A small protein whose helices mix charged and hydrophobic side chains poses an awkward problem for a binder, which must cover nonpolar surface without stranding the polar groups beside it. The target here was a PqqD family protein from Polaribacter, possibly a single domain of it, and the binder was a nanobody of 124 residues. All structures and outcomes were model predictions, and experiments might show different effects on binding.

Target sequence: MKFFINQHIISSPYSNELMIYDSLLNKYYLIKGNGKEIFTLINEGKSVNEICSSISDLYGNDLIIQKEVMKFIYSMEEKKIIKRE

Starting nanobody: QVQLVESGGGLVQAGGSLTLSCVASGRTFGLFAMGWFRQAPGKEREFVAAIFVRFGSTNYADSVKGRFTISRDDAKNTVYLQMNSLKPEETAVYYCAAEEYDRPTRGILAFDYWGQGTQVTVSS

Predicted starting complex, target first:
Amino acid sequence: MKFFINQHIISSPYSNELMIYDSLLNKYYLIKGNGKEIFTLINEGKSVNEICSSISDLYGNDLIIQKEVMKFIYSMEEKKIIKRE
Amino acid sequence: QVQLVESGGGLVQAGGSLTLSCVASGRTFGLFAMGWFRQAPGKEREFVAAIFVRFGSTNYADSVKGRFTISRDDAKNTVYLQMNSLKPEETAVYYCAAEEYDRPTRGILAFDYWGQGTQVTVSS
Repeated sequence: MKFFINQHIISSPYSNELMIYDSLLNKYYLIKGNGKEIFTLINEGKSVNEICSSISDLYGNDLIIQKEVMKFIYSMEEKKIIKRE
Repeated sequence: QVQLVESGGGLVQAGGSLTLSCVASGRTFGLFAMGWFRQAPGKEREFVAAIFVRFGSTNYADSVKGRFTISRDDAKNTVYLQMNSLKPEETAVYYCAAEEYDRPTRGILAFDYWGQGTQVTVSS
């Protein structure tokens, strides 16, 4: 399964984090920590499974990492920042 | 607010196959993951397999990879565990579990809802 970033979403670096601007809602979000890596991998066209594998290789606990990655992706989809292919 | 009911347990010979089912009912809209755990007599409950409801991704304990398959029928809110090449040491009560999206992740055993369990007995 893949997601892509909605066209009305503008992202820019902000310190060591990522600032998201939703131009339709005129809202700002600040993405911290591992969320930045997840967002970057989505922007590179990686699937959910590829994102989970990439993050799990760094931390070694597949189920816990899968839960965290997928809950983050769900949150971004609910906010309309990303959309299912 | 979610009820889980397992079925399909029973007696099977080593090397045999068995399919477990788990039906979820109640407020299932917010379910994030469903999975299977097992507990043998005198042992702690252990993770077997999970499926992530909206994503379809799966995760398996190393001991069952390649032999067990978890799947879901979205229309029926039902999760299946196909168990092949069963071993006597896999004799246990198998529990269905489910987790909601709005709960913090707290570990492998931190699922919100649990079924009553179904007995699987693998004879040598």

Residues were numbered sequentially along each chain, without an antibody numbering scheme. Each mutant was built from the incumbent, the best design so far, and compared with it. The starting nanobody had no reliably modelled binding position.

## Mutant 1: positions 32 and 58

Swapping in F to M at position 32 in CDR1 and T to A at position 58 in CDR2 gave a weaker predicted binder. The substitutions removed an aromatic ring and a hydroxyl, but neither design docked convincingly, so no contacts could explain the difference. The starting design remained the incumbent.

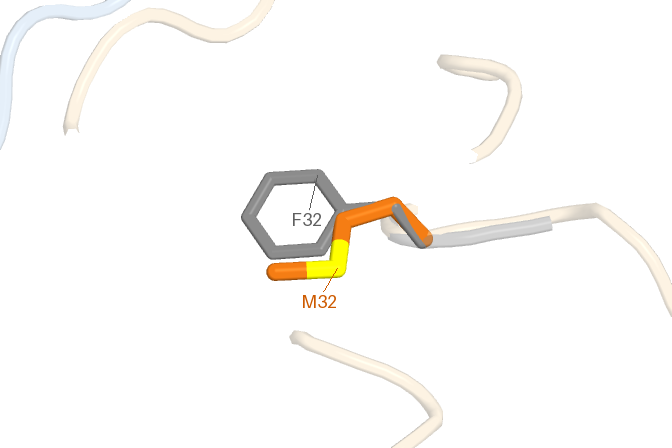
F to M at position 32, with the old side chain gray and the new orange; target residues, blue in these close-ups, are too distant to appear. Each close-up shows one of several predicted models, with close polar atoms joined by dashes; some don't hold up in repeat predictions, and the text doesn't count them.

## Mutant 2: position 55

The predicted consequence of F to Y at position 55 in CDR2 was strengthened binding. A credible complex emerged, with the tyrosine lying against target M1, F3, I73 and Y74 and hydrogen bonding to target E77. Tyrosine differs from phenylalanine by one hydroxyl, which probably let the ring satisfy a polar neighbor while covering a hydrophobic patch. This mutant became the incumbent.

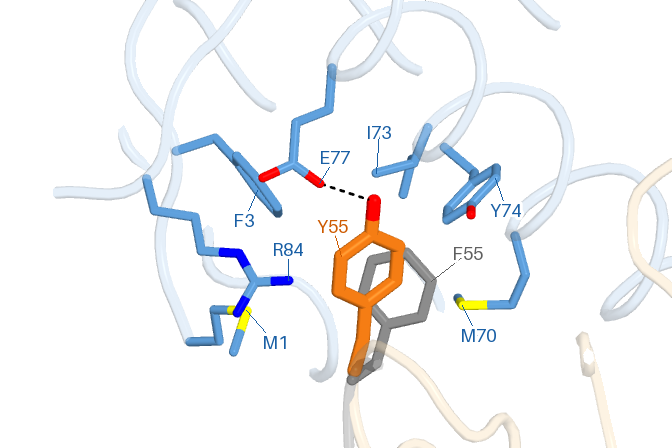
F to Y at position 55, with target M1, F3, I73, Y74 and E77.

## Mutant 3: positions 32 and 58

F to L at position 32 with T to D at position 58 presumably made the binder far inferior to the incumbent. Binder F32 had rested on target K67, M70 and K71, while the backbone of T58 had hydrogen bonded to target Q66. The mutant had no dependable placement. Losing the ring may have mattered, since lysine stems and methionine offer it nonpolar surface, but the added charge could also have been responsible.

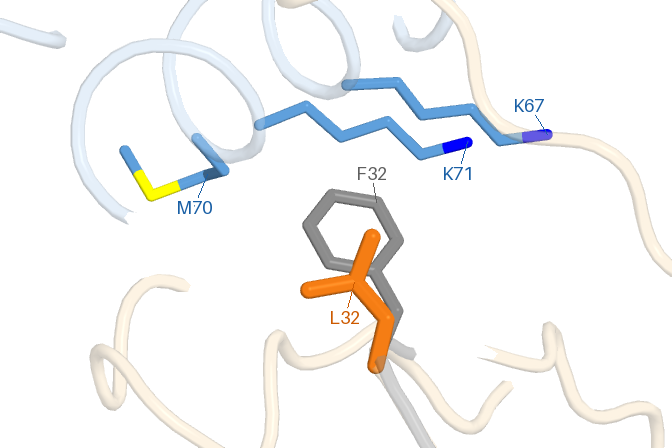
F to L at position 32, with target K67, M70 and K71.

## Mutant 4: position 101

Were the binder to take on Y to K at position 101 in CDR3, the predicted result would be a large loss of binding. The tyrosine had packed against target K71 and Y74 and hydrogen bonded to the backbone of S75. With lysine, no convincing complex formed. A flexible, positive chain was probably a poor replacement for a flat ring beside a target lysine.

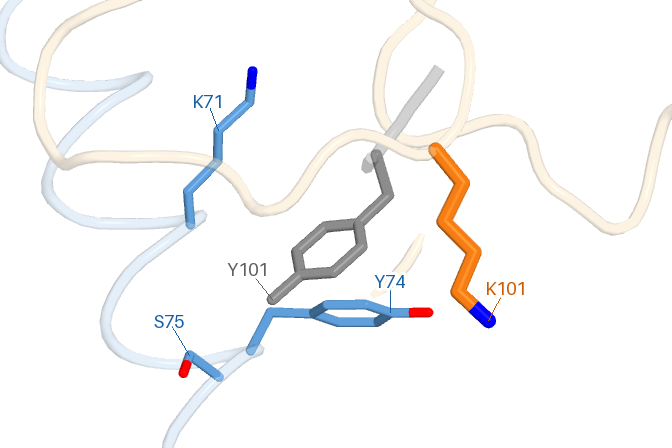
Y to K at position 101, with target K71, Y74 and S75.

## Mutant 5: positions 57, 59 and 101

With S to Q at position 57, N to Q at position 59 and Y to G at position 101, the complex was predicted to be far looser, and its geometry became uncertain. In CDR2, S57 had touched target M70, while N59 had hydrogen bonded to target N61 and Q66 and packed against L63 and Q66. Both side chains grew as the ring at 101 vanished, so their effects could not be separated.

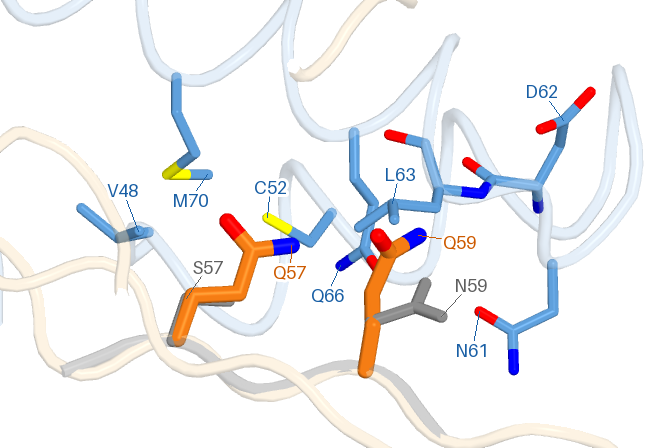
S to Q at position 57 and N to Q at position 59, with target N61, L63, Q66 and M70.

## Mutant 6: position 110

In terms of predicted binding, A to S at position 110 in CDR3 was a long step backward. The alanine had made no consistent contact with the target, yet the mutant could not be placed reliably. The contacts did not explain this result.

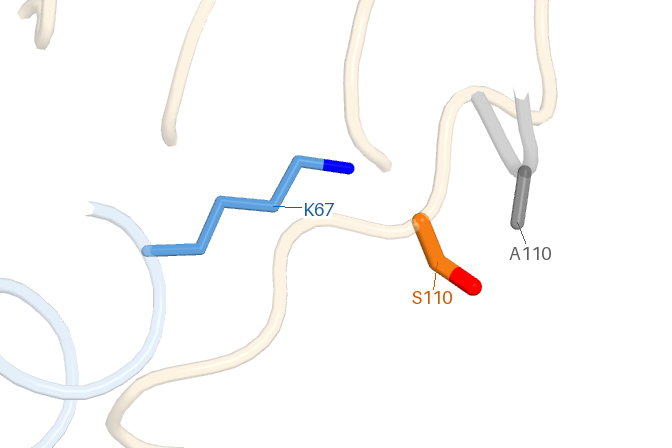
A to S at position 110, with target K67.

## Mutant 7: positions 32 and 52

Swapping in F to L at position 32 and F to W at position 52 left a much weaker predicted binder, without a settled docking position. Binder F52, in CDR2, had lain against target Q66, K67 and M70, sharing the last two with F32. One side chain shrank and the other grew, and either could have spoiled the fit against this helix.

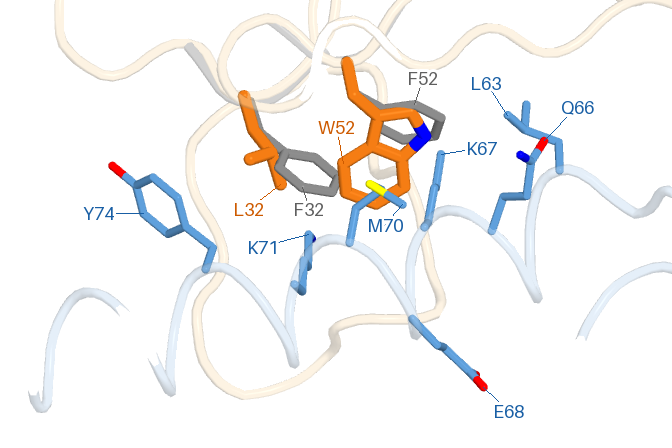
F to L at position 32 and F to W at position 52, with target Q66, K67, M70 and K71.

## Mutant 8: position 103

The consequence of R to L at position 103 in CDR3 was greatly weakened binding in the prediction, with no trustworthy complex. Binder R103 had hydrogen bonded to target K71 through its backbone, which leucine shares. The contacts therefore offered no direct explanation, although the loop's shape might have changed.

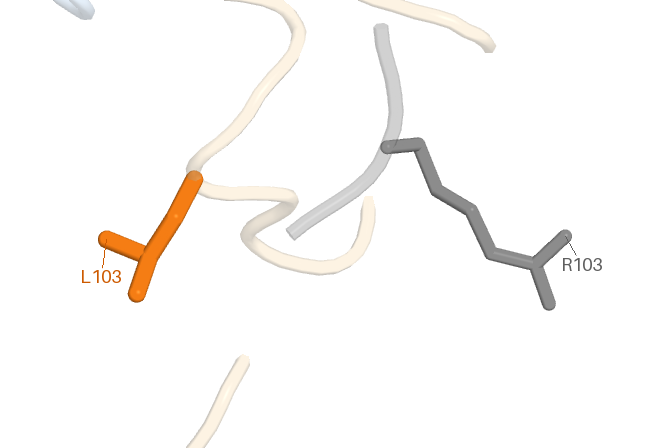
R to L at position 103, with no target residue near enough to draw.

## Mutant 9: position 55

Y to L at position 55 presumably made the binder inferior to the incumbent, and its placement became doubtful. Leucine was hydrophobic enough for the patch around target F3 and Y74, but could not hydrogen bond to target E77 as tyrosine had. Since phenylalanine had also fared worse here, nonpolar bulk alone seemed insufficient.

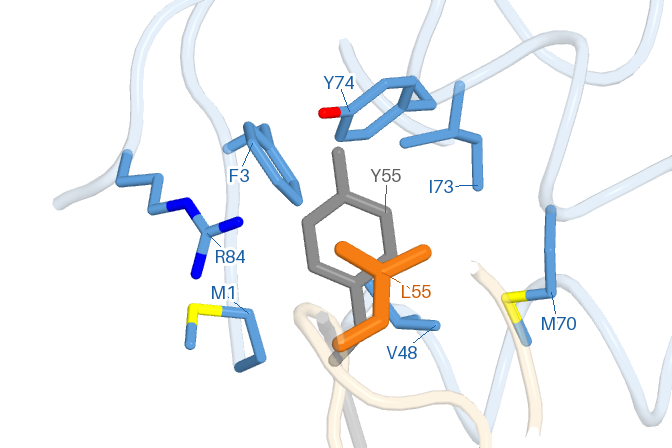
Y to L at position 55, with target M1, F3, I73 and Y74.

## Mutant 10: positions 100 and 101

Were the binder to take on E to Q at position 100 and Y to M at position 101, a large loss of binding would be expected. Binder E100 had only grazed target K71, whereas Y101 had engaged K71, Y74 and S75. The mutant docked unconvincingly. Losing the ring was a plausible cause, as was removing a negative charge near a lysine.

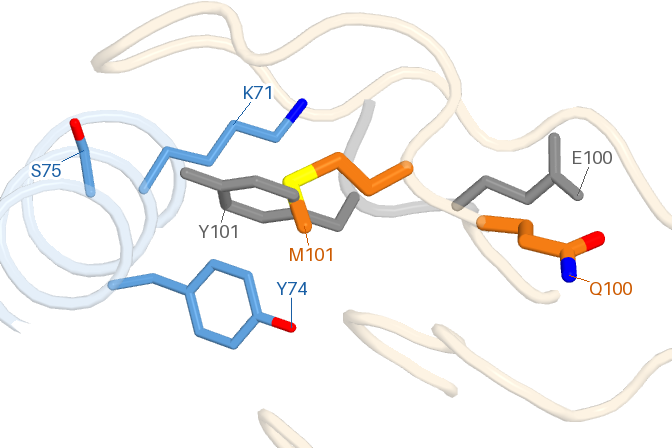
E to Q at position 100 and Y to M at position 101, with target K71, Y74 and S75.

## Mutant 11: positions 52 and 105

The complex bearing F to I at position 52 and T to V at position 105 was likely far looser, and had no well-defined predicted arrangement. Binder T105, in CDR3, had packed against target K67 and E68. Valine kept its shape but put a methyl in place of a hydroxyl beside charged groups, while isoleucine removed the ring that had covered target Q66, K67 and M70. Neither effect was isolated.

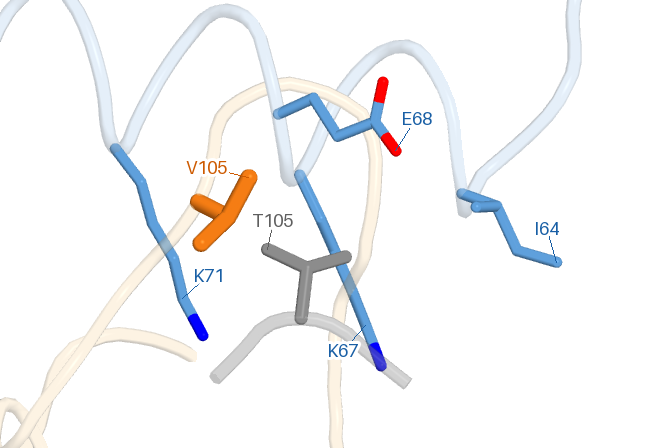
T to V at position 105, with target I64, K67, E68 and K71.

## Mutant 12: positions 33 and 108

In terms of predicted binding, A to L at position 33 in CDR1 with I to V at position 108 in CDR3 was an improvement. Leucine reached target K67, where alanine had made no lasting contact, and valine kept isoleucine's packing against target L63 and I64. Binder Y55 gained target M70, while F32 and E99 stopped packing against K67, and N59 against Q66. The gain may have reflected this repacking, and both substitutions were carried forward.

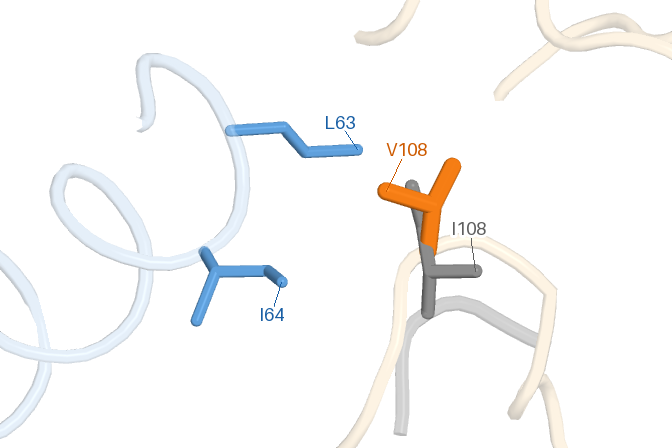
I to V at position 108, with target L63 and I64.

## Mutant 13: positions 101 and 109

Swapping in Y to K at position 101 and L to F at position 109 produced a weaker predicted binder that docked differently. Position 101 left target K71 and Y74, and its lysine sat near the like charge of target K79. Binder L109 had lacked stable contacts, whereas F109 packed against target L30 and K32 and made a backbone-to-backbone hydrogen bond with L30. These new contacts apparently did not compensate for the displacement.

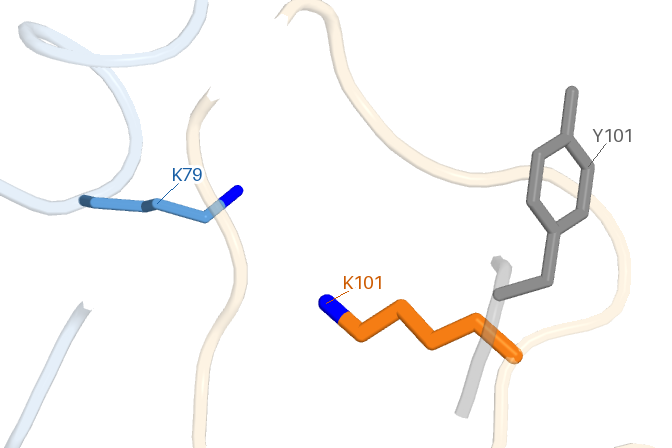
Y to K at position 101, with target K79.

## Mutant 14: positions 57 and 104

The predicted consequence of S to L at position 57 with P to E at position 104 in CDR3 was stronger binding. Position 57 traded a hydrogen bond with target N49 for packing against Q66 and M70. Binder P104 had only brushed target K71, and glutamate found no regular partner.

Elsewhere, binder F32, A50 and N59 gained packing against target Y74, L63 and Q66, respectively. Binder L33 lost target K67, R54 its hydrogen bond to Y74, and E99 its salt bridge with K71. Hydrophobic coverage at 57 was a plausible but unproven cause, and this double mutant became the incumbent.

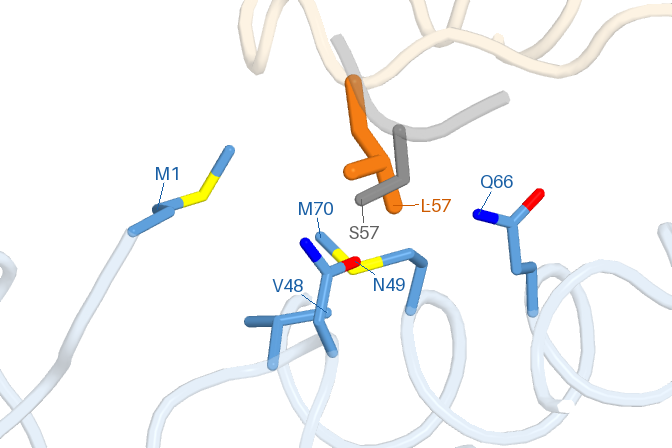
S to L at position 57, with target N49, Q66 and M70.

## Mutant 15: position 101

Y to K at position 101 presumably made the binder inferior to the new incumbent. Lysine packed against and hydrogen bonded to target Y74, but gave up tyrosine's packing against K71. Binder L33 regained target K67, and E99 and the R103 backbone engaged K71. However, the backbones of binder D102 and G107 lost hydrogen bonds to target K71 and E68, respectively, suggesting that the ring helped to seat CDR3.

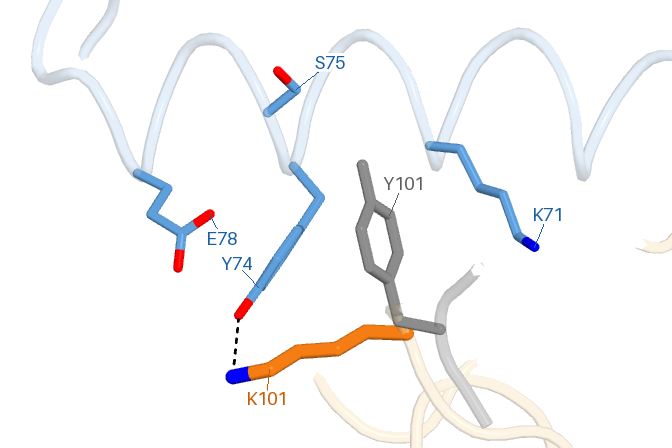
Y to K at position 101, with target K71, Y74, S75 and E78.

## Mutant 16: positions 59 and 107

Were the binder to take on N to R at position 59 and G to V at position 107, predicted binding would fall sharply. Binder N59 had packed against target L63 and Q66 and hydrogen bonded to Q66, while the G107 backbone had bonded to target E68. The mutant lacked a reliable placement. Arginine may have been too long, or valine may have restricted a backbone shape that glycine allowed.

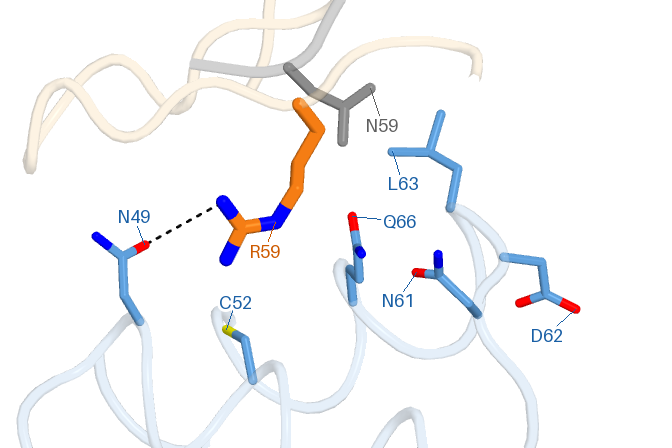
N to R at position 59, with target N61, L63 and Q66.

## Mutant 17: positions 54, 57 and 110

The complex bearing R to G at position 54, L to V at position 57 and A to S at position 110 was predicted to be tighter. In CDR2, R54 had scarcely touched target R84, whereas glycine hydrogen bonded to it through the backbone, perhaps helped by the removal of a like charge. Valine kept target Q66 and M70 and added V48. Binder N59 gained a hydrogen bond to target N61, and Y55 lost contact with M1.

Position 110 only skimmed target K67 before and after, so serine, unfavorable alone earlier, could accompany a gain in this setting. No substitution could be credited individually, and all three were kept.

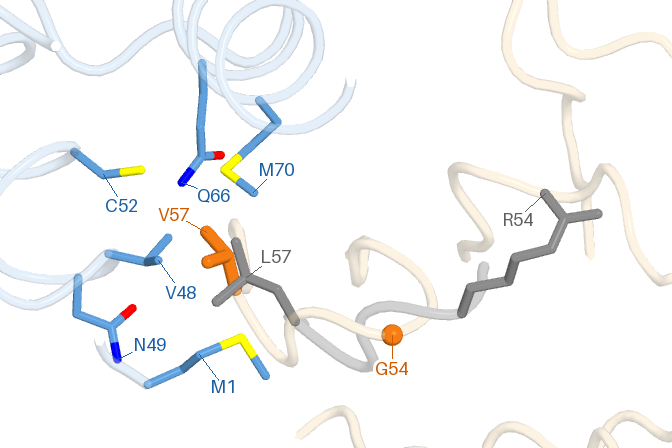
R to G at position 54 and L to V at position 57, with target V48, Q66 and M70.

## Mutant 18: positions 101 and 109

In terms of predicted binding, Y to Q at position 101 with L to V at position 109 was a major step backward. Glutamine packed against and hydrogen bonded to target Y74 but lost K71. Binder L109 by now lay against target L63 and I64, as did its valine replacement. Hydrogen bonds disappeared from binder N59 to target N61, and from the T105 and G107 backbones to target K71 and E68. The resemblance to mutant 15 pointed to the missing ring, although valine may have contributed.

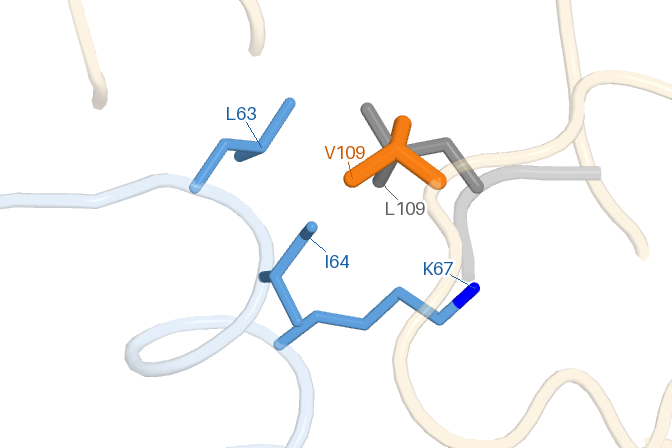
L to V at position 109, with target L63, I64 and K67.

## The resulting design and its target

Mutant 17 was the best design overall, carrying L33, G54, Y55, V57, E104, V108 and S110 in place of the original residues. Its predicted binding was far better than that of the starting nanobody, although the interface was modelled with only moderate confidence.

Final nanobody: QVQLVESGGGLVQAGGSLTLSCVASGRTFGLFLMGWFRQAPGKEREFVAAIFVGYGVTNYADSVKGRFTISRDDAKNTVYLQMNSLKPEETAVYYCAAEEYDRETRGVLSFDYWGQGTQVTVSS

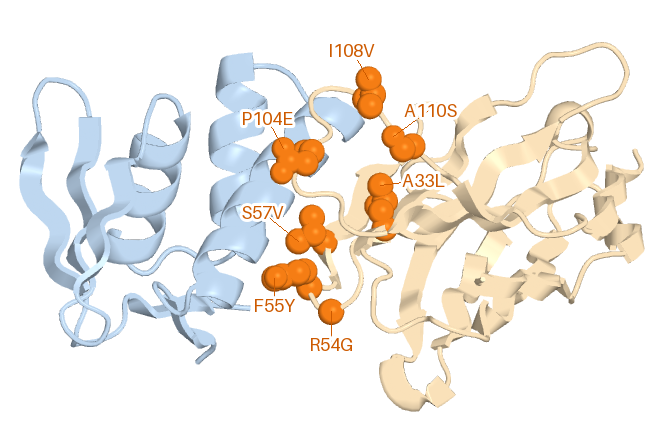
The final complex, with the target pale blue, the binder pale orange and side chains that differ from the start as orange spheres.

The predictions favored aromatic coverage along the target helix containing L63 through E77. The clearest cases were binder Y55, packing against target F3, M70 and Y74 while hydrogen bonding to E77, and binder Y101, spanning target K71 and Y74. Binder F32 covered target M70, K71 and Y74, and F52 covered L63, Q66, K67 and M70, though these two were only ever replaced alongside other residues.

Around the rings, the favored design placed a compact hydrophobic residue at 57 against target V48, Q66 and M70, and a short amide at 59 beside N61 and Q66. Binder F47, A50 and L109 covered target L63, and E99 formed a salt bridge with K67. Backbone hydrogen bonds completed the interface: binder G54 to target R84, T58 to Q66, D102 and T105 to K71, G107 to E68, and V108 to K67.

The predictions argued against losing the tyrosine hydroxyl at 55, putting lysine at 101 or putting leucine at 103. More tentatively, they disfavored any other nonaromatic residue at 101, replacing either phenylalanine at 32 or 52, and enlarging positions 59 or 107.